# Mutations in a nanobody directed at RutC

The target was the 3-aminoacrylate deaminase RutC from Cronobacter sakazakii.

Target sequence: MPKQVIIPPGTSTPIAPFVPGTLADGVVYVSGTLPFDSANNVVYPGDPKAQTRHVLETIRRVIETAGGTMEDVTFNSIFITDWKNYAAINEIYAEFFPGDKPARFCIQCGLVKPEALVEIATVAHIGQPGGA

Starting nanobody, numbered sequentially along the chain: QVQLVESGGGLVQPGGSLRLSCAASGFTFSSNYIYGMGWFRQAPGQGLEAVAAINLILNRTYYADSVKGRFTISRDNSKNTLYLQMNSLRAEDTAVYYCAASRIAVDKDPDEYDYWGQGTLVTVSS

Computed backbone of the complex, before any changes:
């Protein structure tokens, strides 16, 4: 199947050449997601829990726009700016994946906005075209 | 602006067949805007009932238990038209049938559909 673009209602104009998500052969690729409001400003500066929740809610919207759920997530790439935030980020992360956990990695790195403490990129397998 | 126009309703005898059409404009079925479409019905004095739905990017379908095996949802992307093939019709299928479209892929919750057609009446009676 050709690639389909997934744009949830109310998505802001991206700050760079990307789309919120793509779908091919039942697999959704959610772009690296930062804790942005609709104007692409970082929200909740200094608050890793609120930022993580905002990021995961944004990812959930992309997956749900395509017809999937967070239970379909198979892989998360997690980028954080400071290891001191690791426990706080995991606390919120666990709320979104209470059952079978996806595979993941977590590394420390710089992000494109200095106020952003976390970025997550997600892969979800939401099913086969034409079937359940 | 999204518009949905149903056609193909009418009077039919029990056991008969009817095909409803929903001509869509303001988007294409391959656009990055509408991800779900469906058919709903409303009998006199009743609420809306989801009949069938389709995820436009996965082609995954939903059918109400009352219509499984008798109704088929389909689409023709070249005509930008959604269909509901209704076979083995029963008196209880009498209703106004509405085509609906959503900006997310949903199935049975009418509150999650953003755009609605005007409806087409199907009457199943002797």
């Amino acid at each position: 199947m050709p690639k389909q673009v997934i744009i949830p209602p109310g998505t802001s104009t991206p700050i760079a050449p990307f789309v919120p998500g793509t779908l091919a052969d039942g697999v959704v690729y959610v772009s690296g997601t930062l804790p942005f409001d609709s104007a692409n400003n970082v929200v909740y500066p200094g608050d890793p829990k609120a930022q993580t929740r905002h990021v995961l809610e944004t990812i959930r919207r992309v997956i749900e726009t395509a017809g999937g759920t967070m239970e379909d997530v198979t892989f998360n790439s997690i980028f954080i700016t400071d290891w001191k935030n690791y426990a706080a980020i995991n606390e919120i992360y666990a709320e979104f994946f209470p059952g079978d956990k996806p595979a993941r990695f977590c590394i420390q790195c710089g992000l494109v906005k200095p106020e952003a403490l976390v970025e997550i990129a997600t892969v979800a397998h939401i099913g086969q075209p034409g079937g359940a | 602006q999204v518009q949905l126009v149903e056609s193909g309703g009418g009077l039919v005898q029990p056991g008969g067949s009817l095909r409803l059409s929903c001509a869509a404009s303001g988007f294409t079925f391959s656009s990055n805007y509408i991800y779900g479409m469906g058919w709903f019905r409303q009998a006199p004095g009743q609420g809306l009932e989801a009949v069938a739905a389709i995820n436009l990017i996965l082609n995954r379908t939903y059918y109400a238990d009352s219509v499984k095996g008798r109704f088929t949802i389909s689409r023709d992307n070249s005509k930008n038209t959604l269909y509901l093939q209704m076979n083995s019709l029963r008196a209880e299928d009498t209703a106004v049938y509405y085509c609906a479209a959503s900006r997310i892929a949903v199935d049975k919750d009418p509150d999650e559909y953003d755009y609605w057609g005007q409806g087409t009446l199907v009457t199943v009676s002797s």

All structures and outcomes were predicted by computer, and none was measured experimentally.

## The CDR1 and CDR2 loops

The first mutant, Y35F+N59D, ranked far worse than the starting nanobody, which remained the template (the best design so far). In CDR1, Y35 had hydrogen-bonded to the backbone of target V5 and I7 and rested against I6 and T65, whereas N59 in CDR2 only grazed target G130 and G131. The mutant could not be placed reliably. Phenylalanine lacks the hydroxyl needed for those bonds, a plausible cause, although the new negative charge may also have contributed.

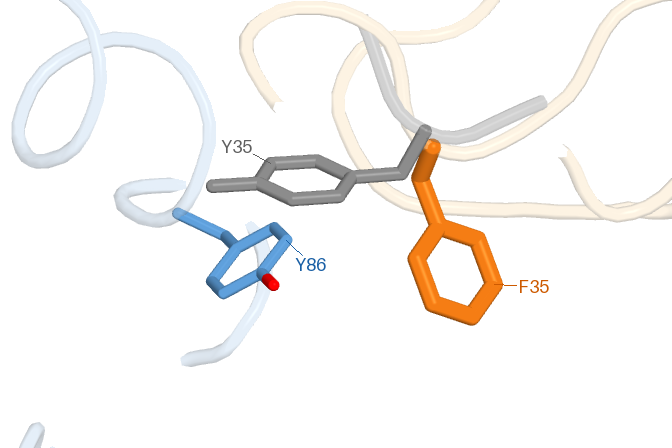
Y35F near target Y86, with the template overlaid on the new pose (old side chain gray, new one orange, target residues blue). Throughout, dashed lines are the polar contacts of just the one model drawn; some don't hold up in repeat predictions, and the text doesn't count them.

With I57L+V106T the modelled interface improved, and this mutant became the template. Like the isoleucine before it, L57 in CDR2 lay against target Q4, L23 and A66, while CDR3 position 106 made no lasting contact as either residue. Leucine's different branching may have suited this largely nonpolar patch, but the contacts did not reveal which mutation helped.

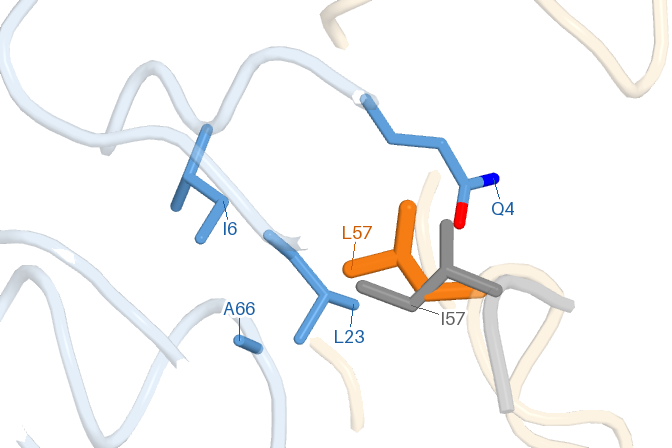
I57L among target Q4, I6, L23 and A66.

N55R+D111S ranked far below the new template. In CDR2, N55 had hydrogen-bonded to the backbone of target A66, and arginine bonded to G67 instead. CDR3 position 111 stayed out of contact. Binder L57 and R60 gained hydrogen bonds, but Y35 lost its packing against target I6, and L58 and N59 lost their interactions with target G130. The longer side chain may have disturbed the surrounding fit.

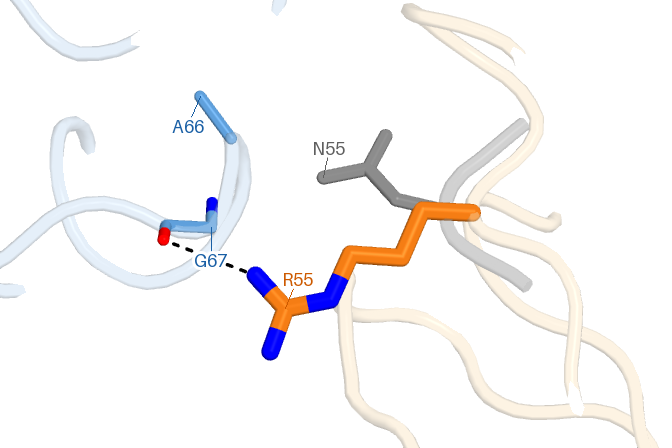
N55R beside target A66 and G67.

## The loops around the target's helix end

The modelled interface deteriorated sharply with N59K+A105H. In CDR3, A105 had formed a main-chain hydrogen bond with target T65 and nestled against A66, at the end of a helix, while binder N59 touched target G130. No dependable pose emerged. A close approach between backbones may leave little room for a histidine ring, though the lysine's effect could not be separated.

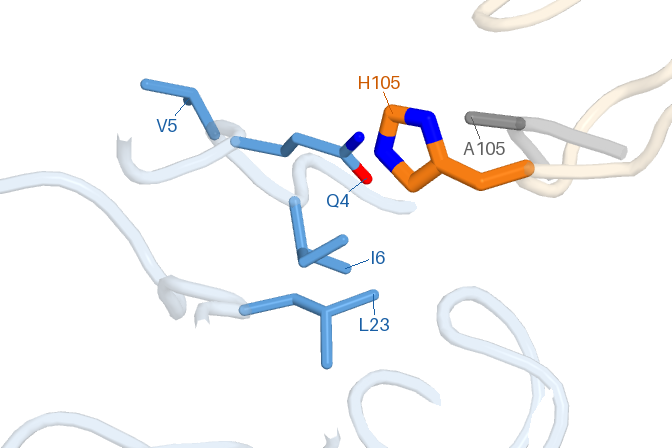
A105H with target Q4, V5, I6 and L23, the template overlaid on the new pose.

L57S+A105S also ranked far worse than the template, and its position on the target was uncertain. Small, polar serine replaced both the leucine that had covered target Q4, L23 and A66 and the alanine beside target T65 and A66. Loss of nonpolar surface at position 57 was a reasonable explanation, but neither mutation was tested alone.

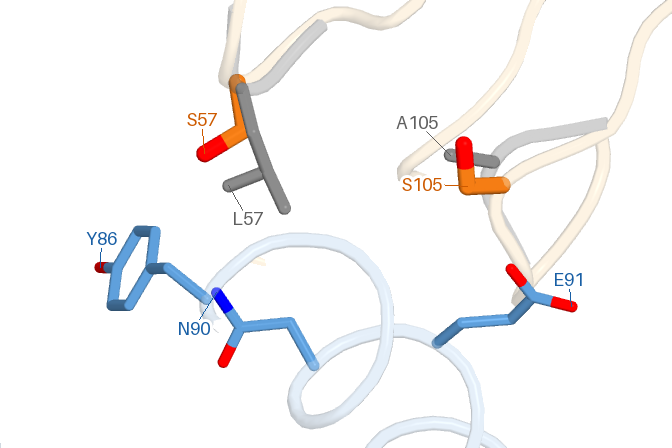
L57S+A105S with target Y86, N90 and E91, the template overlaid on the new pose.

For N55L+N59S, the ranking was again much worse. These CDR2 mutations replaced the amide that bonded to the backbone of target A66 and the side chain that touched target G130, and the prediction settled on no clear arrangement. Leucine resembles asparagine in size, but its side chain cannot hydrogen-bond, which suggested that polarity mattered at position 55.

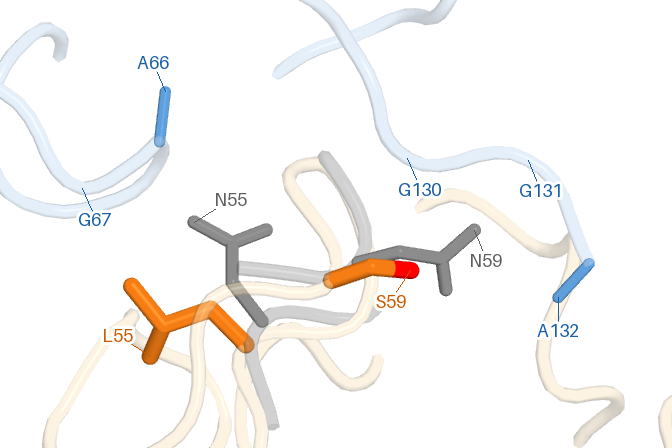
N55L+N59S near target A66, G67, G130, G131 and A132.

N32L+A105T caused a large deterioration in the modelled interface. In the template, N32 of CDR1 leaned on target V5 and A105 sat against target T65 and A66; the mutant's contacts could not be assigned with confidence. Threonine branches next to the main chain and may have crowded the helix end, although the leucine could also have been responsible.

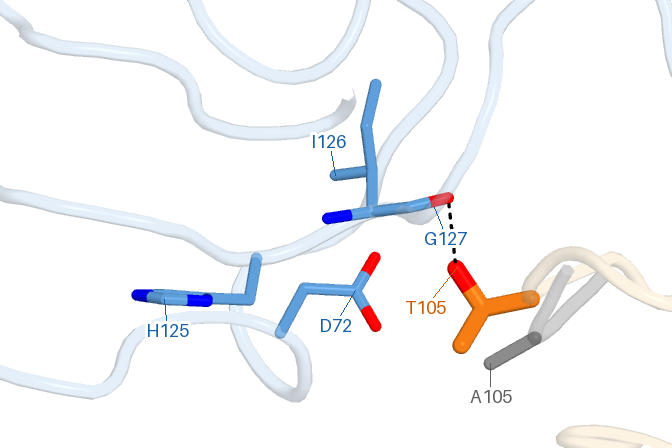
A105T with target D72, H125, I126 and G127, the template overlaid on the new pose.

The adjacent CDR3 mutations I104Q+A105Q ranked far worse as well, leaving the template unchanged. Binder I104 had supplied nonpolar packing against target P9 and T65, next to the backbone bond made by binder A105. The mutant had no trustworthy pose. Long, polar glutamines were probably a poor match for a patch previously met by compact, nonpolar residues.

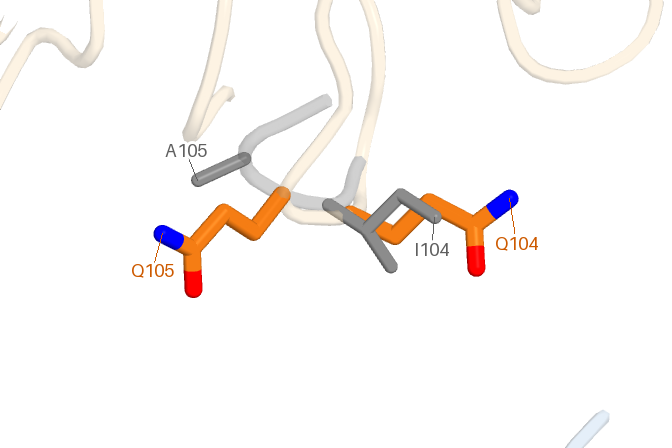
I104Q+A105Q, the template overlaid on the new pose, with no target residue near enough to draw.

## Loop positions bordering the interface

S31G+E112K ranked better and was adopted as the template. Neither position 31 in CDR1 nor position 112 in CDR3 touched the target consistently, before or after, so the contacts did not explain the gain. Glycine permits additional backbone conformations and lysine reversed a charge, and either might have acted indirectly on the loops.

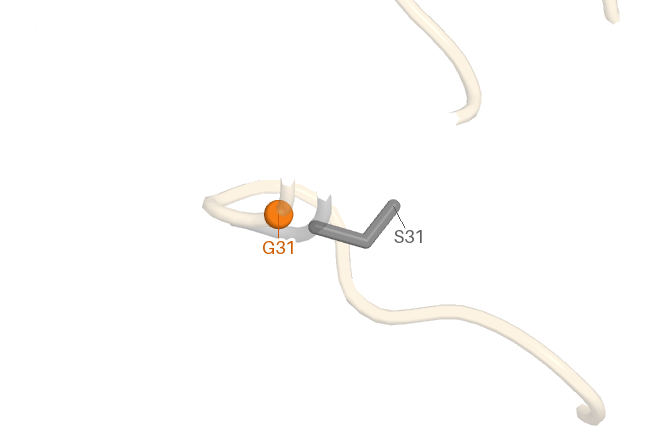
S31G, with no target residue near enough to draw.

The modelled interface improved with S30T+I34V, and both mutations were carried into the template. These conservative CDR1 changes involved no persistent target contact in either form. They lay near the contacting binder residues N32 and Y35 and may have adjusted how the loop presented them, but the contacts offered no direct explanation.

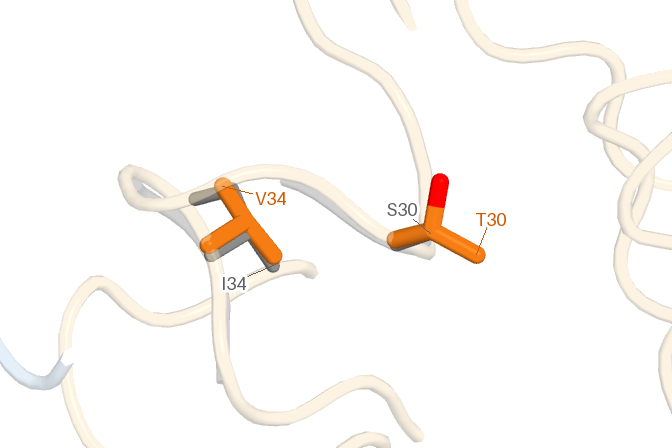
S30T+I34V, with no target residue within drawing range.

## Contacts along the target's strands, helix end and tail

N32F+L58M ranked worse than this template. In CDR1, F32 kept the contact with target V5 and added I7. In CDR2, M58 retained leucine's packing against target I126 and its main-chain bond with G130, and also reached L23, G127, Q128 and P129. Binder L57 gained a hydrogen bond to target Q4. Broader contact therefore did not ensure a better prediction, and the reason for the decline was unclear.

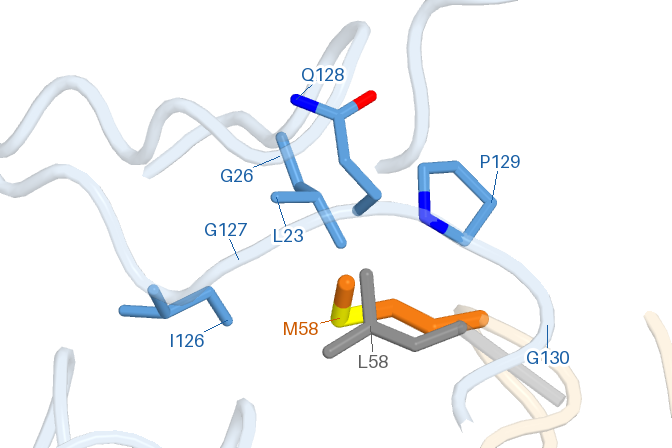
L58M among target L23, G26 and I126 through G130.

Y35F+L57W ranked far worse. No contact information was available for this mutant, so any explanation rested on the template. Phenylalanine again removed the hydroxyl that had bonded to target V5 and I7, and tryptophan may have been too large for leucine's place against target Q4, L23 and A66.

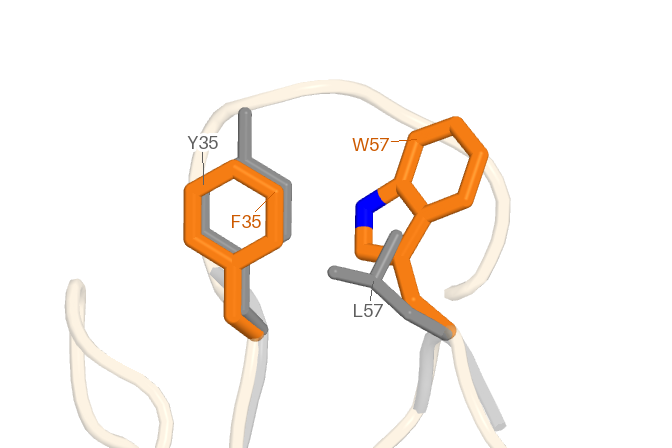
Y35F+L57W, the template overlaid on the new pose, with no target residue near enough to draw.

With N32L+N55M the modelled interface deteriorated greatly. Binder L32 still touched target V5, but M55 merely brushed target G67, and asparagine's bond to target A66 was gone. Binder L57 and A105 also lost their packing against A66, and Y35 lost its bond to target V5, although T61 gained contacts with target A132. This pattern suggested that N55 helped to seat the neighbouring loops around the helix end.

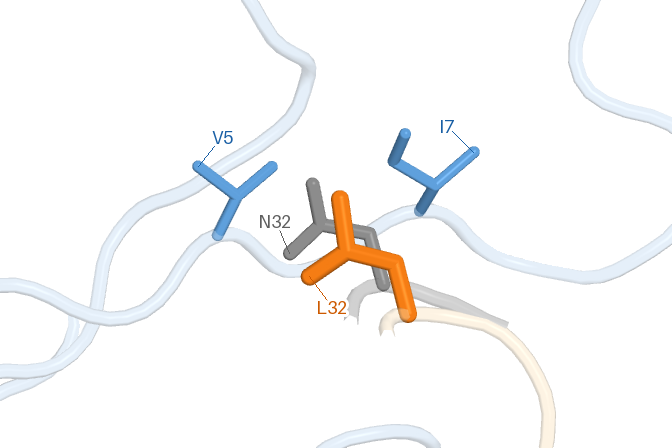
N32L beside target V5 and I7.

Y35W+N55V ranked worse, and the nanobody shifted on the target. W35 lay against target I6, L23, T65 and A66 without tyrosine's hydrogen bonds, while V55 lost the bond to target A66 and found no stable replacement. Binder T30, N32 and N59 formed new hydrogen bonds, but N32 stopped packing against target V5, as did L57 against target L23 and A66. The larger ring apparently did not make up for the lost polar anchors.

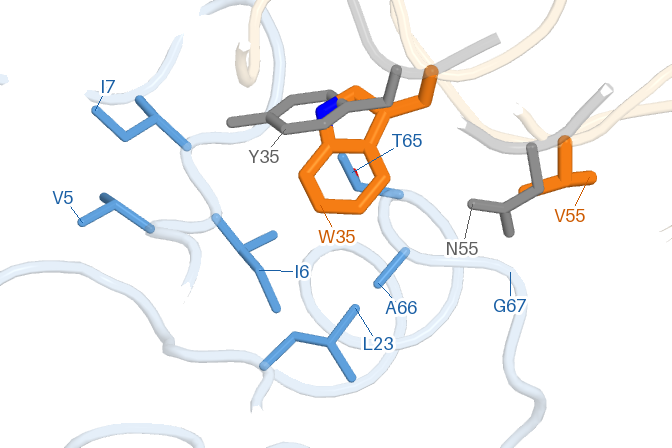
Y35W+N55V with target V5 through I7, L23 and T65 through G67.

The modelled interface also deteriorated with N55V+A105S. V55 only skimmed target A66, to which asparagine had bonded. S105 gave up alanine's packing against A66, but kept the main-chain bond with target T65 and added side-chain bonds to the backbone of T65 and G67. Binder L58 and N59 gained contacts, whereas R60 lost its bond to target I126. Serine could thus be accommodated at position 105 in this template, making the missing amide a plausible, though unproven, cause.

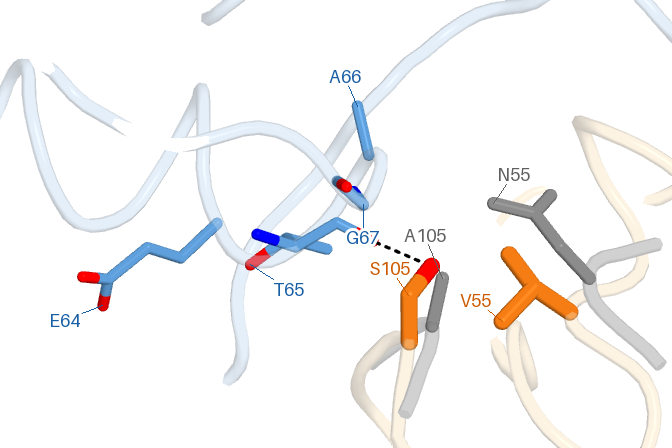
N55V+A105S beside target E64, T65, A66 and G67.

## CDR1 and the target's C-terminal tail

G31S+K112Y ranked far worse than the template and yielded no reliable pose. Neither position had been in steady contact with the target, so direct interactions did not account for the result. Serine at position 31 had been compatible with a defined interface in the starting nanobody, which pointed tentatively to the tyrosine or to the combination with intervening mutations.

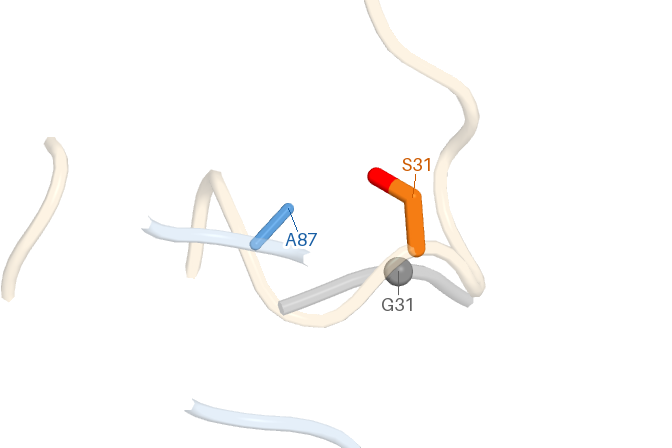
G31S near target A87, the template overlaid on the new pose.

A large deterioration of the modelled interface followed N32L+Y35M. In the template, N32 touched target V5, and Y35 bonded to the backbone of target V5 and I7 while resting on T65. The mutant's placement was unresolved. Because L32 had preserved the V5 contact in an earlier mutant, loss of the tyrosine ring and hydroxyl seemed the likelier cause.

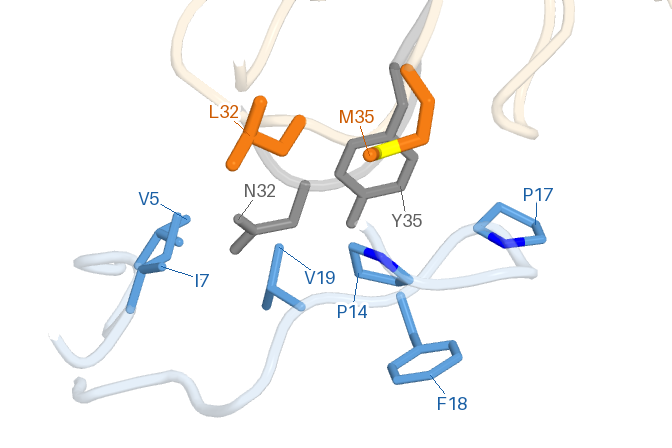
N32L+Y35M with target V5, I7, P14 and P17 through V19, the template overlaid on the new pose.

The CDR2 mutant R60Y+Y62W ranked worse and was not retained. R60 had bonded to the backbone of target I126 and lain against G130. Y60 kept a bond to target I126, added one to Q128 and packed along G127 to P129. Position 62 remained out of contact, and binder L57 lost its packing against target L23. The rigid ring may have favored the tail at the expense of that nonpolar patch, although an indirect effect of W62 was also possible.

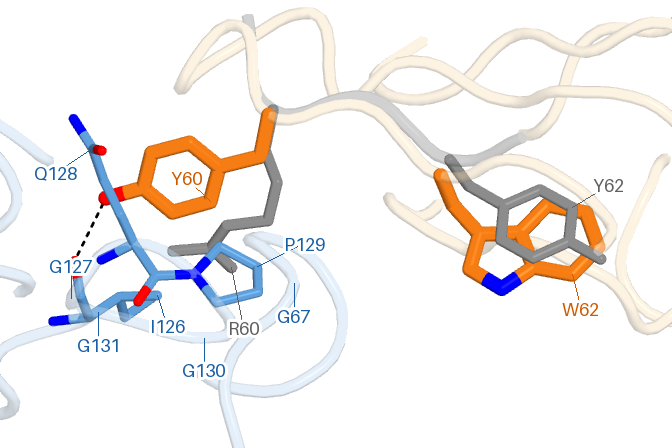
R60Y+Y62W with target G67 and I126 through G131.

## The interface as a whole

The best design carried S30T+S31G+I34V+I57L+V106T+E112K. It ranked far better than the starting nanobody, and its interface was predicted with confidence. Of the mutated positions, only 57 contacted the target consistently.

Final sequence: QVQLVESGGGLVQPGGSLRLSCAASGFTFTGNYVYGMGWFRQAPGQGLEAVAAINLLLNRTYYADSVKGRFTISRDNSKNTLYLQMNSLRAEDTAVYYCAASRIATDKDPDKYDYWGQGTLVTVSS

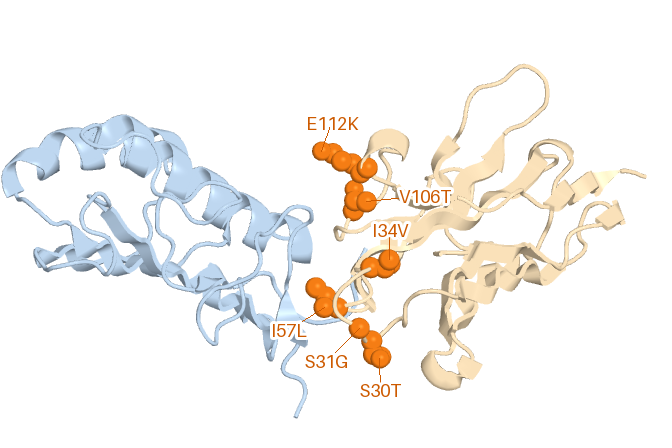
The final complex, with the target pale blue, the binder pale orange and side chains that differ from the start as orange spheres.

The predictions favored a binder that hydrogen-bonded to exposed target backbone. The preferred side chains were tyrosine at position 35 for target V5 and I7, asparagine at 55 for target A66, and arginine at 60 for target I126. The main chain of binder L58, T61 and A105 bonded to target G130, G131 and T65, respectively.

Around these bonds, the predictions favored moderately sized nonpolar residues: L57 against target Q4, L23 and A66, L58 against target I126, and I104 against target P9 and T65. A small alanine at 105 fitted beside target A66, while binder N32 and R103 covered target V5 and P9, respectively.

The predictions disfavored mutants that replaced Y35 or N55, enlarged residue 105, made residue 104 polar, or put serine or tryptophan at 57. Larger side chains at 32 and 35, and substitutions at 58 and 60, added contacts without improving the ranking. Because mutations always came in pairs, these preferences remained inferences. Predicted gains came from keeping the hydrogen-bonding residues intact while making a conservative change at 57 and varying loop positions outside the contact surface, although those positions did not tolerate every change.